# Binder design against endoribonuclease YbeY from Candidatus Jorgensenbacteria

Target sequence: MTREDRAGRGRVEVAYDCFRFKHVAGTVARAVRAALFFGKKEKTAVFVFLVSDSVMAKINRETRGKNRATNVLSFVPPGGFPHPEAGDKNPYLGEIYLAPDFIKKSREDIAFLAIHAALHLLGYSHAQNNDRIEMEACEKKIYSAYVKHHHRN

Starting minibinder: MRIVKFYSESSNSELIYDIETKILNSYDADTGELVASGQGDISPGVPAWVVKKFGLTIEEALDLVDAVKEEEKK

Nothing here is measured: all structures and effects on binding are a model's predictions.

## 1. Binder Pro44, Glu59 and Asp66

With methionine in place of Pro44, tryptophan in place of Glu59 and serine in place of Asp66, predicted affinity is lower. In the starting design, Glu59 lies against target Val55 and hydrogen-bonds through the backbone to target Asp17, Asp66 pairs with target Lys58, and Pro44 has no stable partner. The variant cannot be placed reliably, so the cause is unclear.

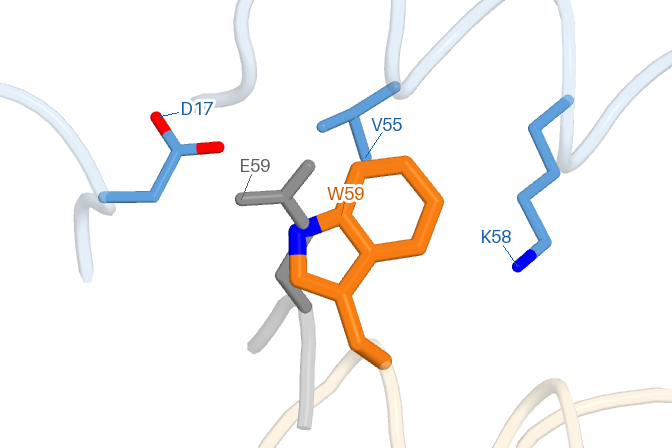
Tryptophan in place of Glu59 near target Asp17, Val55 and Lys58, with old side chains gray, new ones orange and target residues blue. Here and below, any dashes link polar atoms that lie close in one sampled model; some don't hold up in repeat predictions, and the text doesn't count them.

## 2. Binder Ala48, Lys53 and Lys69

Glycine in place of both Ala48 and Lys53, with methionine in place of Lys69, is predicted to weaken binding. Ala48 normally rests on target Phe47, and Lys53 forms a salt bridge with target Glu85, while Lys69 only grazes the target. No dependable complex emerges. Glycines may loosen the binder's first helix as well as removing these contacts.

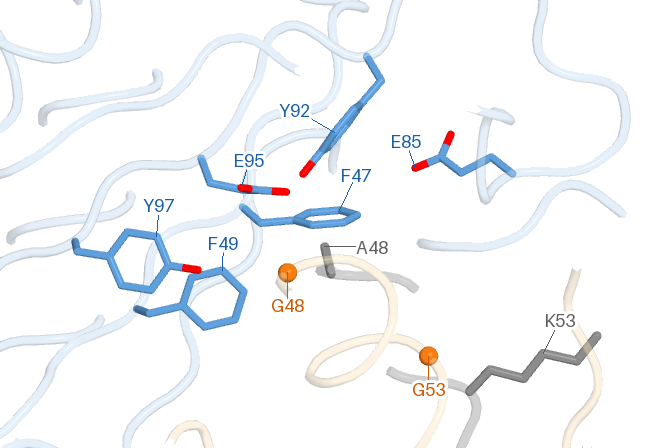
Glycines in place of Ala48 and Lys53, with target Phe47, Glu85 and Glu95.

## 3. Binder Ile58 and Glu59

Methionine in place of Ile58 and leucine in place of Glu59 make the design less likely to bind, by the model. Ile58, in the second helix, covers target Ala15, Tyr16, Asp17, Phe49 and Val51. The variant's position is uncertain, but flexible methionine may fill this largely hydrophobic patch less well than a branched side chain.

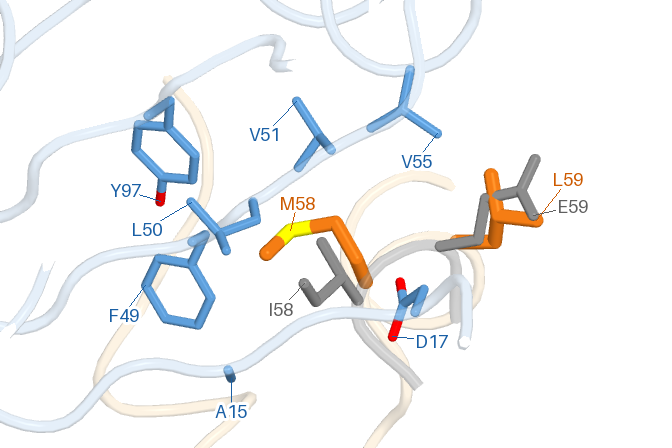
Methionine in place of Ile58 and leucine in place of Glu59, with target Asp17, Phe49 and Val55.

## 4. Binder Lys53 and Ile58

A variant with leucine in place of Lys53 and methionine in place of Ile58 underperforms in silico, and its binding mode is unresolved. Leucine cannot reproduce the salt bridge to target Glu85. Sharing Met58 with step 3 casts suspicion on that replacement, though neither step tests it alone.

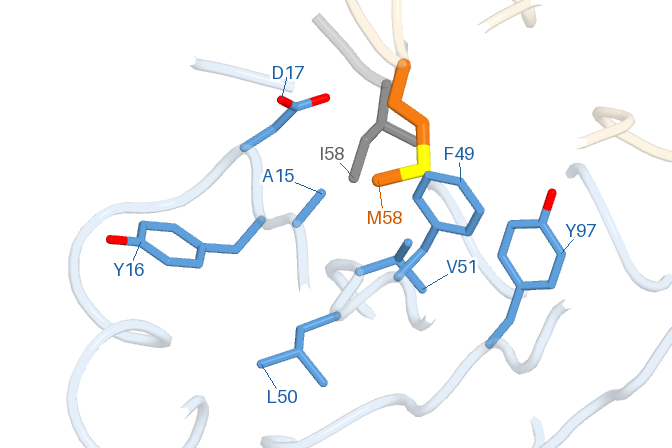
Methionine in place of Ile58, with target Ala15, Phe49 and Val51.

## 5. Binder Gly45, Glu59 and Asp63

Given phenylalanine in place of Gly45 and histidine in place of both Glu59 and Asp63, the binder is predicted to bind more weakly. Gly45 skims target Glu95 and Tyr97, where a ring may not fit, and Asp63 pairs with target Lys58. Without a trustworthy structure, crowding and lost charge both remain possible causes.

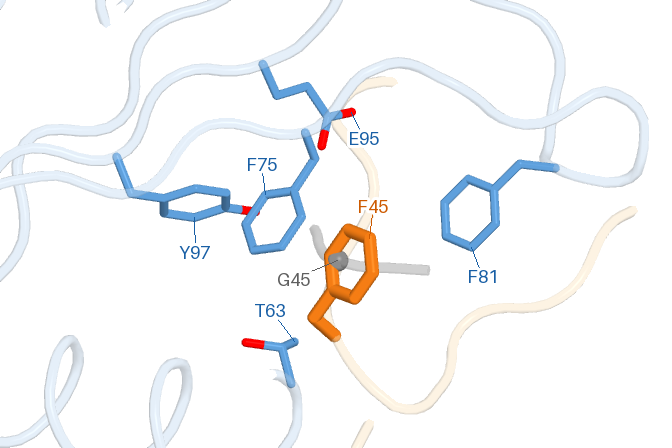
Phenylalanine in place of Gly45, with target Phe75, Glu95 and Tyr97.

## 6. Binder Lys52, Ile58 and Lys69

Predicted affinity falls with isoleucine in place of Lys52, arginine in place of Ile58 and asparagine in place of Lys69. Isoleucine cannot keep Lys52's salt bridge to target Glu13, and arginine brings a charge to the patch around target Phe49 and Val51. Either could explain why the model finds no convincing fit.

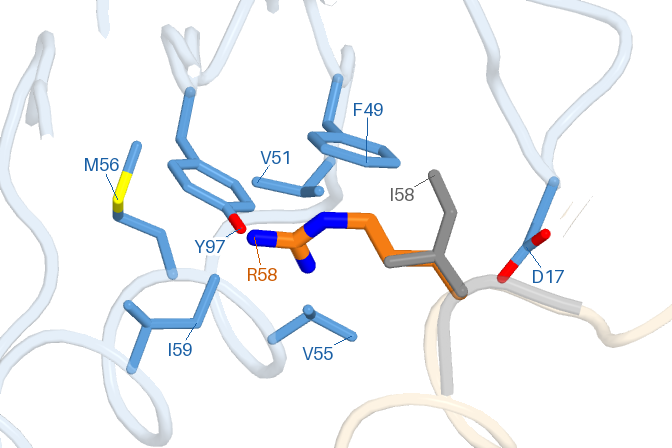
Arginine in place of Ile58, laid onto the earlier design's pose, with target Asp17, Phe49 and Val51.

## 7. Binder Pro44, Glu59 and Asp66

Leucine in place of Pro44, alanine in place of Glu59 and asparagine in place of Asp66 are predicted to weaken binding. Alanine removes a negative charge beside target Asp17, which might seem helpful, but offers less surface to target Val55. Asparagine gives up the charge facing target Lys58. As in step 1, no clear complex is available to separate these effects.

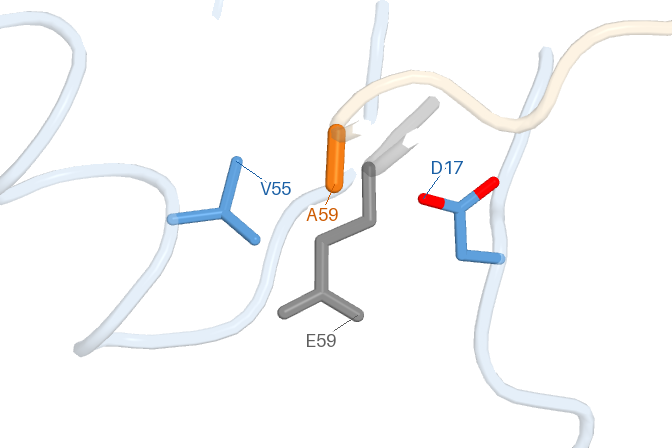
Alanine in place of Glu59, with target Asp17 and Val55.

## 8. Binder Ala48, Val51 and Thr57

The design with lysine in place of Ala48, isoleucine in place of Val51 and histidine in place of Thr57 underperforms in silico. The original residues sit against target Phe47, Phe49 and Asp17, respectively. Each replacement is larger, so crowding is plausible, although the variant's placement is too uncertain to show it.

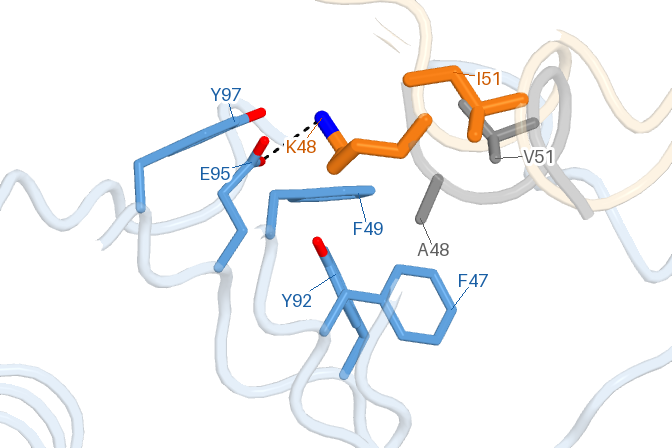
Lysine in place of Ala48 and isoleucine in place of Val51, with target Phe47, Phe49 and Glu95.

## 9. Binder Gln39 and Pro44

With methionine in place of Gln39 and glutamate in place of Pro44, binding is less likely, by the model, and no firm arrangement emerges. Gln39 only brushes target Pro84 and Pro44 has no lasting contact, so contacts do not explain the result. Proline may help shape the binder's loop.

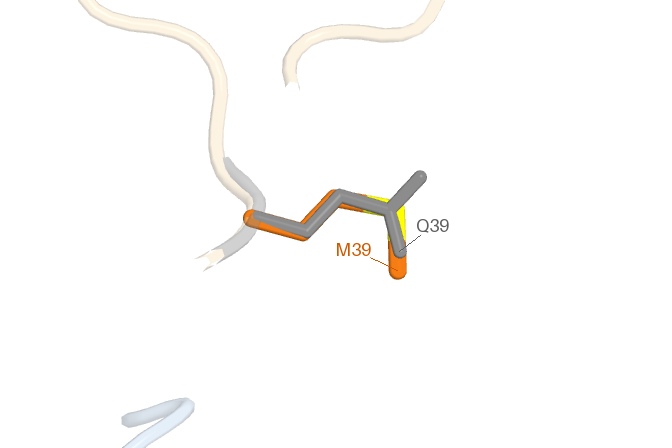
Methionine in place of Gln39, laid onto the earlier design's pose, with no target residue close enough to draw.

## 10. Binder Val46, Val51 and Lys53

Leucine in place of Val46, lysine in place of Val51 and arginine in place of Lys53 lower the predicted affinity. Both valines lie against target Phe49, and Val46 also meets target Tyr97. The variant has no reliable orientation. Arginine preserves charge, whereas lysine beside an aromatic patch is a sharper change and perhaps the costlier one.

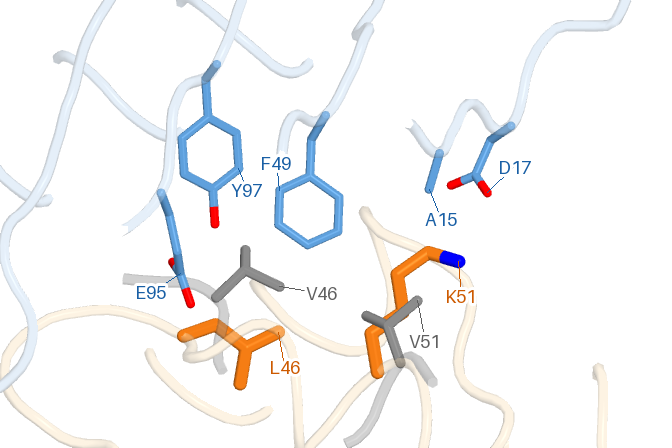
Leucine in place of Val46 and lysine in place of Val51, with target Phe49 and Tyr97.

## 11. Binder Asp41 and Val46

Proline in place of Asp41 and methionine in place of Val46 are predicted to strengthen binding. Met46 leaves valine's site for a pocket formed by target Phe75, Val76, Pro77, Phe81, Tyr92 and Glu95, which plausibly suits a long, flexible, nonpolar side chain. Pro41 settles against target Phe81, which aspartate only grazed. Binder Pro47 now meets target Phe49, and Gly45 takes over the backbone hydrogen bond to target Tyr97. Both replacements enter the parent sequence, their contributions unseparated.

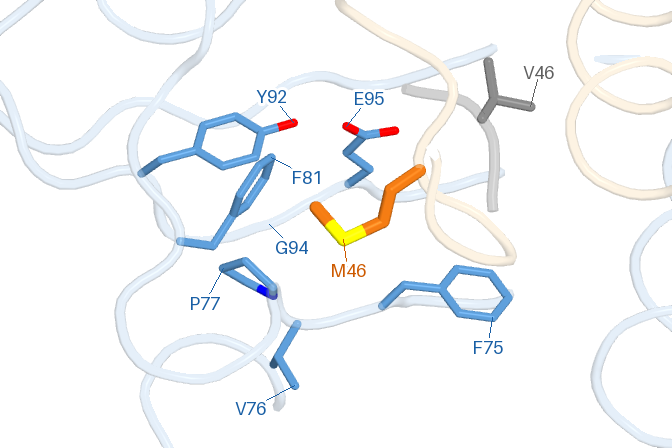
Methionine in place of Val46, with target Phe75, Pro77, Phe81 and Tyr92.

## 12. Binder Leu62 and Lys69

With glutamate in place of both Leu62 and Lys69, predicted affinity is far lower. In the parent sequence, Leu62 covers target Ile59 and Lys69 hydrogen-bonds to the backbone of target Glu62. The model cannot settle on a complex, perhaps because one new acid faces a hydrophobic residue and the other approaches a like charge.

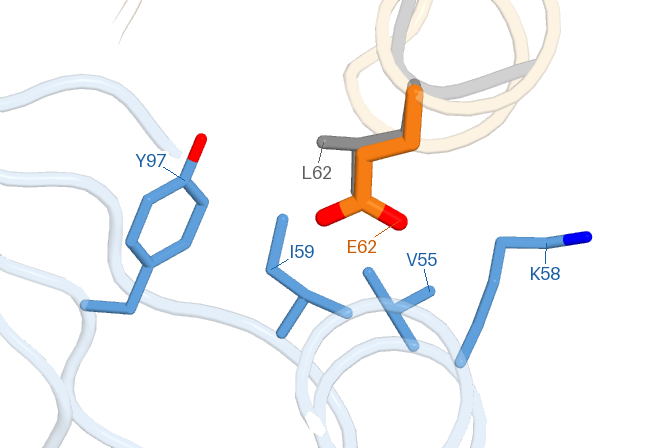
Glutamate in place of Leu62, laid onto the earlier design's pose, with target Val55, Lys58 and Ile59.

## 13. Binder Glu59 and Leu62

Aspartate in place of both Glu59 and Leu62 is predicted to weaken binding greatly, leaving no credible placement. The original side chains lean on target Val55 and Ile59, and short, charged aspartates offer these little nonpolar surface. With step 12, this suggests that an acid is unwelcome at binder position 62.

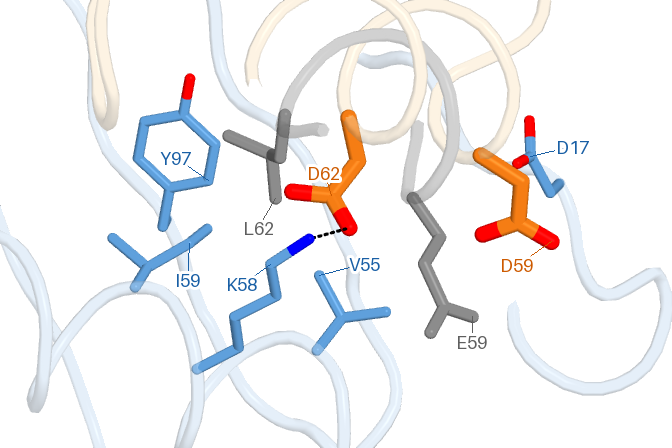
Aspartates in place of Glu59 and Leu62, with target Val55, Lys58 and Ile59.

## 14. Binder Ser37, Gln39 and Pro47

With threonine in place of Ser37, lysine in place of Gln39 and asparagine in place of Pro47, the design is predicted to bind much more tightly. Pro47 rested on target Phe49 and Tyr97; Asn47 instead makes backbone hydrogen bonds to target Glu95 and Tyr97, plus a side-chain bond to Tyr97. Unlike proline, asparagine can donate hydrogen bonds, making it the likeliest contributor, since Thr37 has no stable contact and Lys39 only skims target Pro82.

Binder Pro44 also reaches target Glu62 and Thr63, and Ala48 reaches target Pro84, while contacts with target Val76 and Tyr16 lapse. All three replacements join the parent sequence.

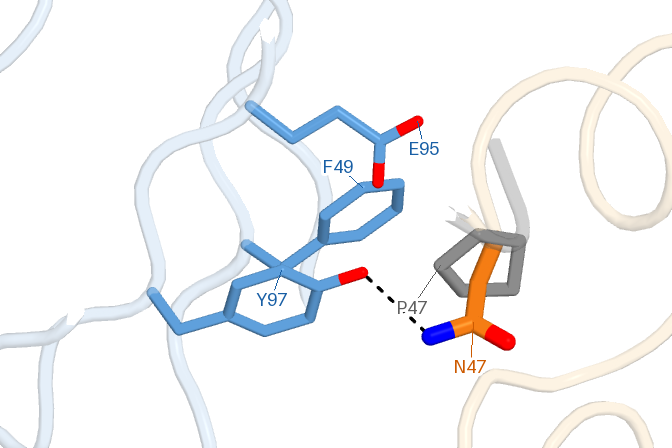
Asparagine in place of Pro47, with target Phe49, Glu95 and Tyr97.

## 15. Binder Lys53, Ile58 and Val65

A variant with glutamine in place of Lys53, leucine in place of Ile58 and alanine in place of Val65 outperforms the parent sequence in silico. Lys53 no longer has a steady partner, whereas Gln53 hydrogen-bonds to the backbone of target His83 and touches Ala86. Leu58 keeps target Phe49, exchanging Asp17 and Val51 for Tyr97. Ala65 gives up a marginal contact with target Glu62.

Binder Asn47 loses its backbone bond to target Tyr97, and Trp49 leaves target Pro84, but the new contacts may outweigh these losses. All three replacements are carried forward.

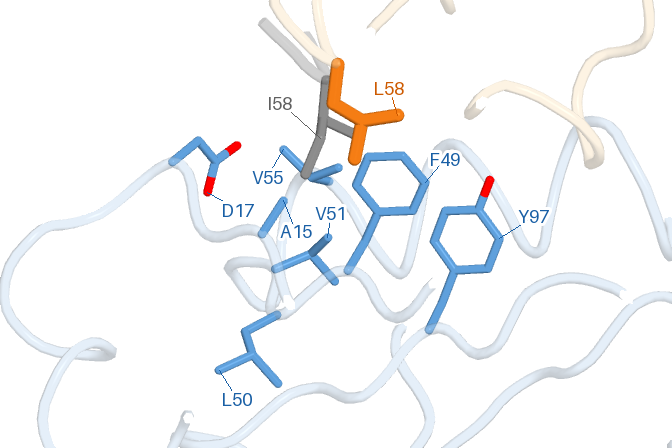
Leucine in place of Ile58, with target Phe49, Val51 and Tyr97.

## 16. Binder Met46, Trp49 and Gln53

Isoleucine in place of Met46, leucine in place of Trp49 and tryptophan in place of Gln53 make binding far less likely, by the model. Ile46 no longer reaches target Tyr92 or Glu95, and Leu49 keeps target Phe81 but loses Pro82. Trp53 lies along target His83, Pro84 and Glu85 without glutamine's hydrogen bond. Binder Gly45 also loses its bond to target Tyr97, and Ala48 and Lys52 leave target Pro84. The damage is probably shared.

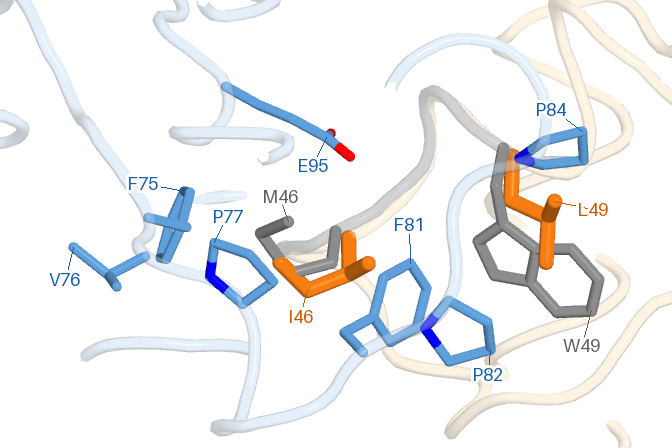
Isoleucine in place of Met46 and leucine in place of Trp49, with target Phe75, Pro77, Phe81 and Pro82.

## 17. Binder Leu58, Leu62 and Asp66

Predicted affinity is essentially unchanged with isoleucine in place of Leu58, glutamine in place of Leu62 and methionine in place of Asp66. Ile58 regains target Tyr16, Asp17 and Val51 but leaves Tyr97, and Gln62 keeps target Ile59 while losing Lys58. Met66 trades a salt bridge for packing against target Lys58 and Glu62, also removing a like-charge pairing. These shifts, and smaller ones elsewhere, appear to cancel. The parent sequence stays.

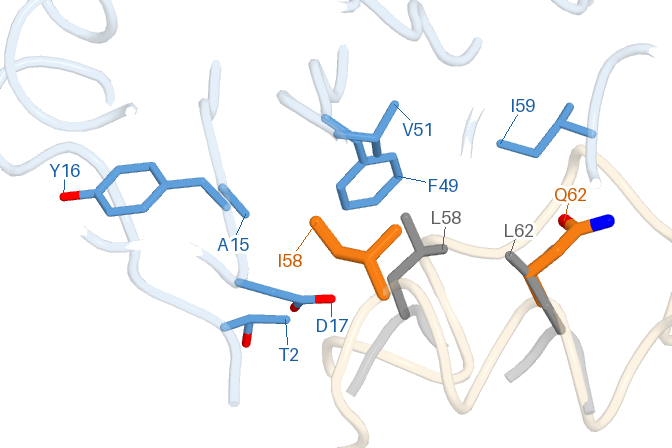
Isoleucine in place of Leu58 and glutamine in place of Leu62, with target Asp17, Phe49 and Ile59.

## 18. Binder Pro44, Leu58 and Asp66

With serine in place of Pro44, phenylalanine in place of Leu58 and threonine in place of Asp66, the binder is predicted to bind much more weakly. Ser44, Thr66 and binder Lys69 gain hydrogen bonds to target Glu62, but position 44 loses target Thr63 and the salt bridge to target Lys58 disappears. Phe58 spreads over target Asp17, Phe49, Val51 and Val55, leaving Tyr97. Contacts alone do not explain the drop. Since step 17 tolerates losing the salt bridge, a looser loop or an oversized ring seems more likely.

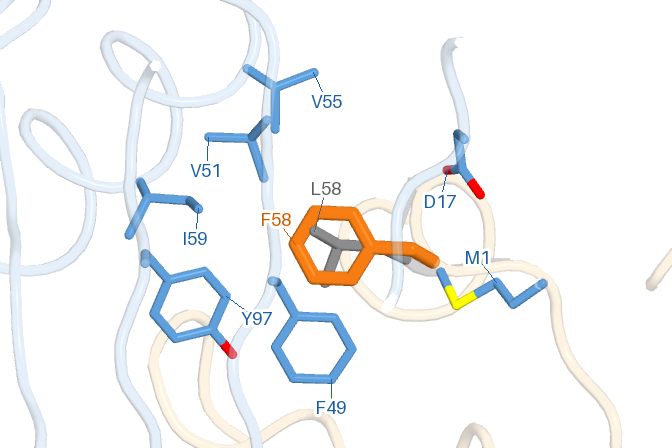
Phenylalanine in place of Leu58, with target Phe49, Val51, Val55 and Tyr97.

## 19. Binder Ala48, Leu58 and Asp63

Serine in place of Ala48, lysine in place of Leu58 and glutamate in place of Asp63 sharply lower the predicted affinity. Ala48 nestles among target Phe47, Phe49, Pro84 and Glu95, Leu58 lies on target Phe49 and Tyr97, and Asp63 is by now peripheral. The variant cannot be positioned with confidence, perhaps because two largely nonpolar sites receive polar groups.

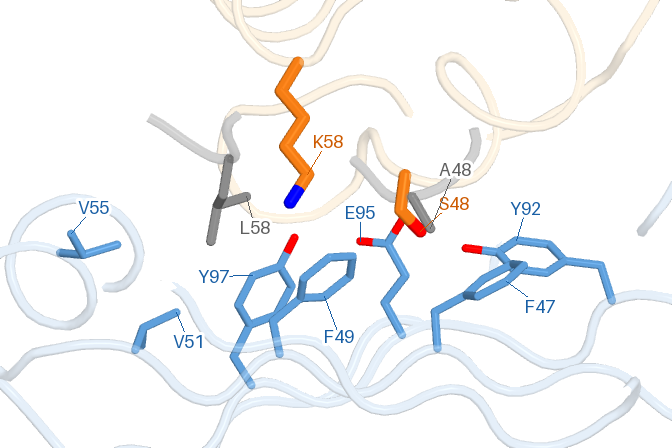
Serine in place of Ala48 and lysine in place of Leu58, with target Phe47, Phe49 and Tyr97.

## The final design

The best design comes from step 15 and combines the replacements of steps 11, 14 and 15. It far outperforms the start in silico, with a confidently predicted interface.

Final sequence: MRIVKFYSESSNSELIYDIETKILNSYDADTGELVATGKGPISPGMNAWVVKQFGLTLEEALDLADAVKEEEKK

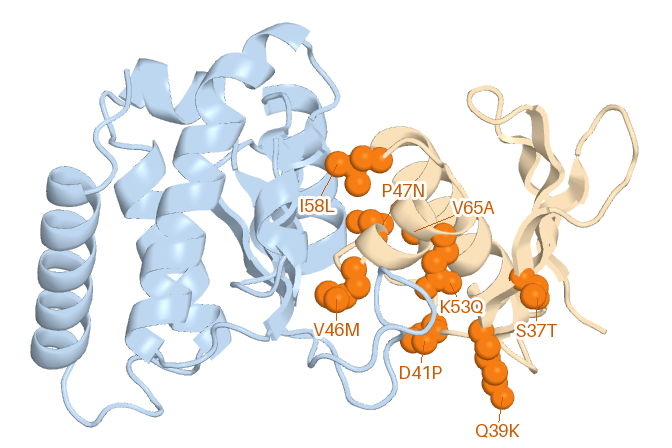
The final complex, with the target pale blue, the binder pale orange and side chains that differ from the start as orange spheres.

## What the predictions favor

No replacement is tested alone, so these preferences are inferences. The core is the binder's loop and first helix. The predictions favor long, nonpolar Met46 in the pocket around target Phe75, Pro77, Phe81 and Tyr92, with binder Pro41 and Trp49 also covering Phe81. Binder Gly45, Asn47 and Ala48 hydrogen-bond to target Glu95 and Tyr97, and small nonpolar side chains at 48 and 51 suit target Phe47 and Phe49. At the rim, binder Lys52 pairs with target Glu13 and Glu85, and neutral, polar Gln53 meets the backbone of target His83.

On the second helix, the predictions favor leucine or isoleucine at 58 against target Phe49, and an uncharged residue at 62 against target Ile59. The salt bridge from binder Asp66 appears replaceable.

The choices to avoid are those seen only in designs predicted to bind more weakly: charged, aromatic or methionine side chains at binder position 58, acids at 62, leucine or isoleucine at 46, and the replacements tried at Pro44, Ala48 and Glu59.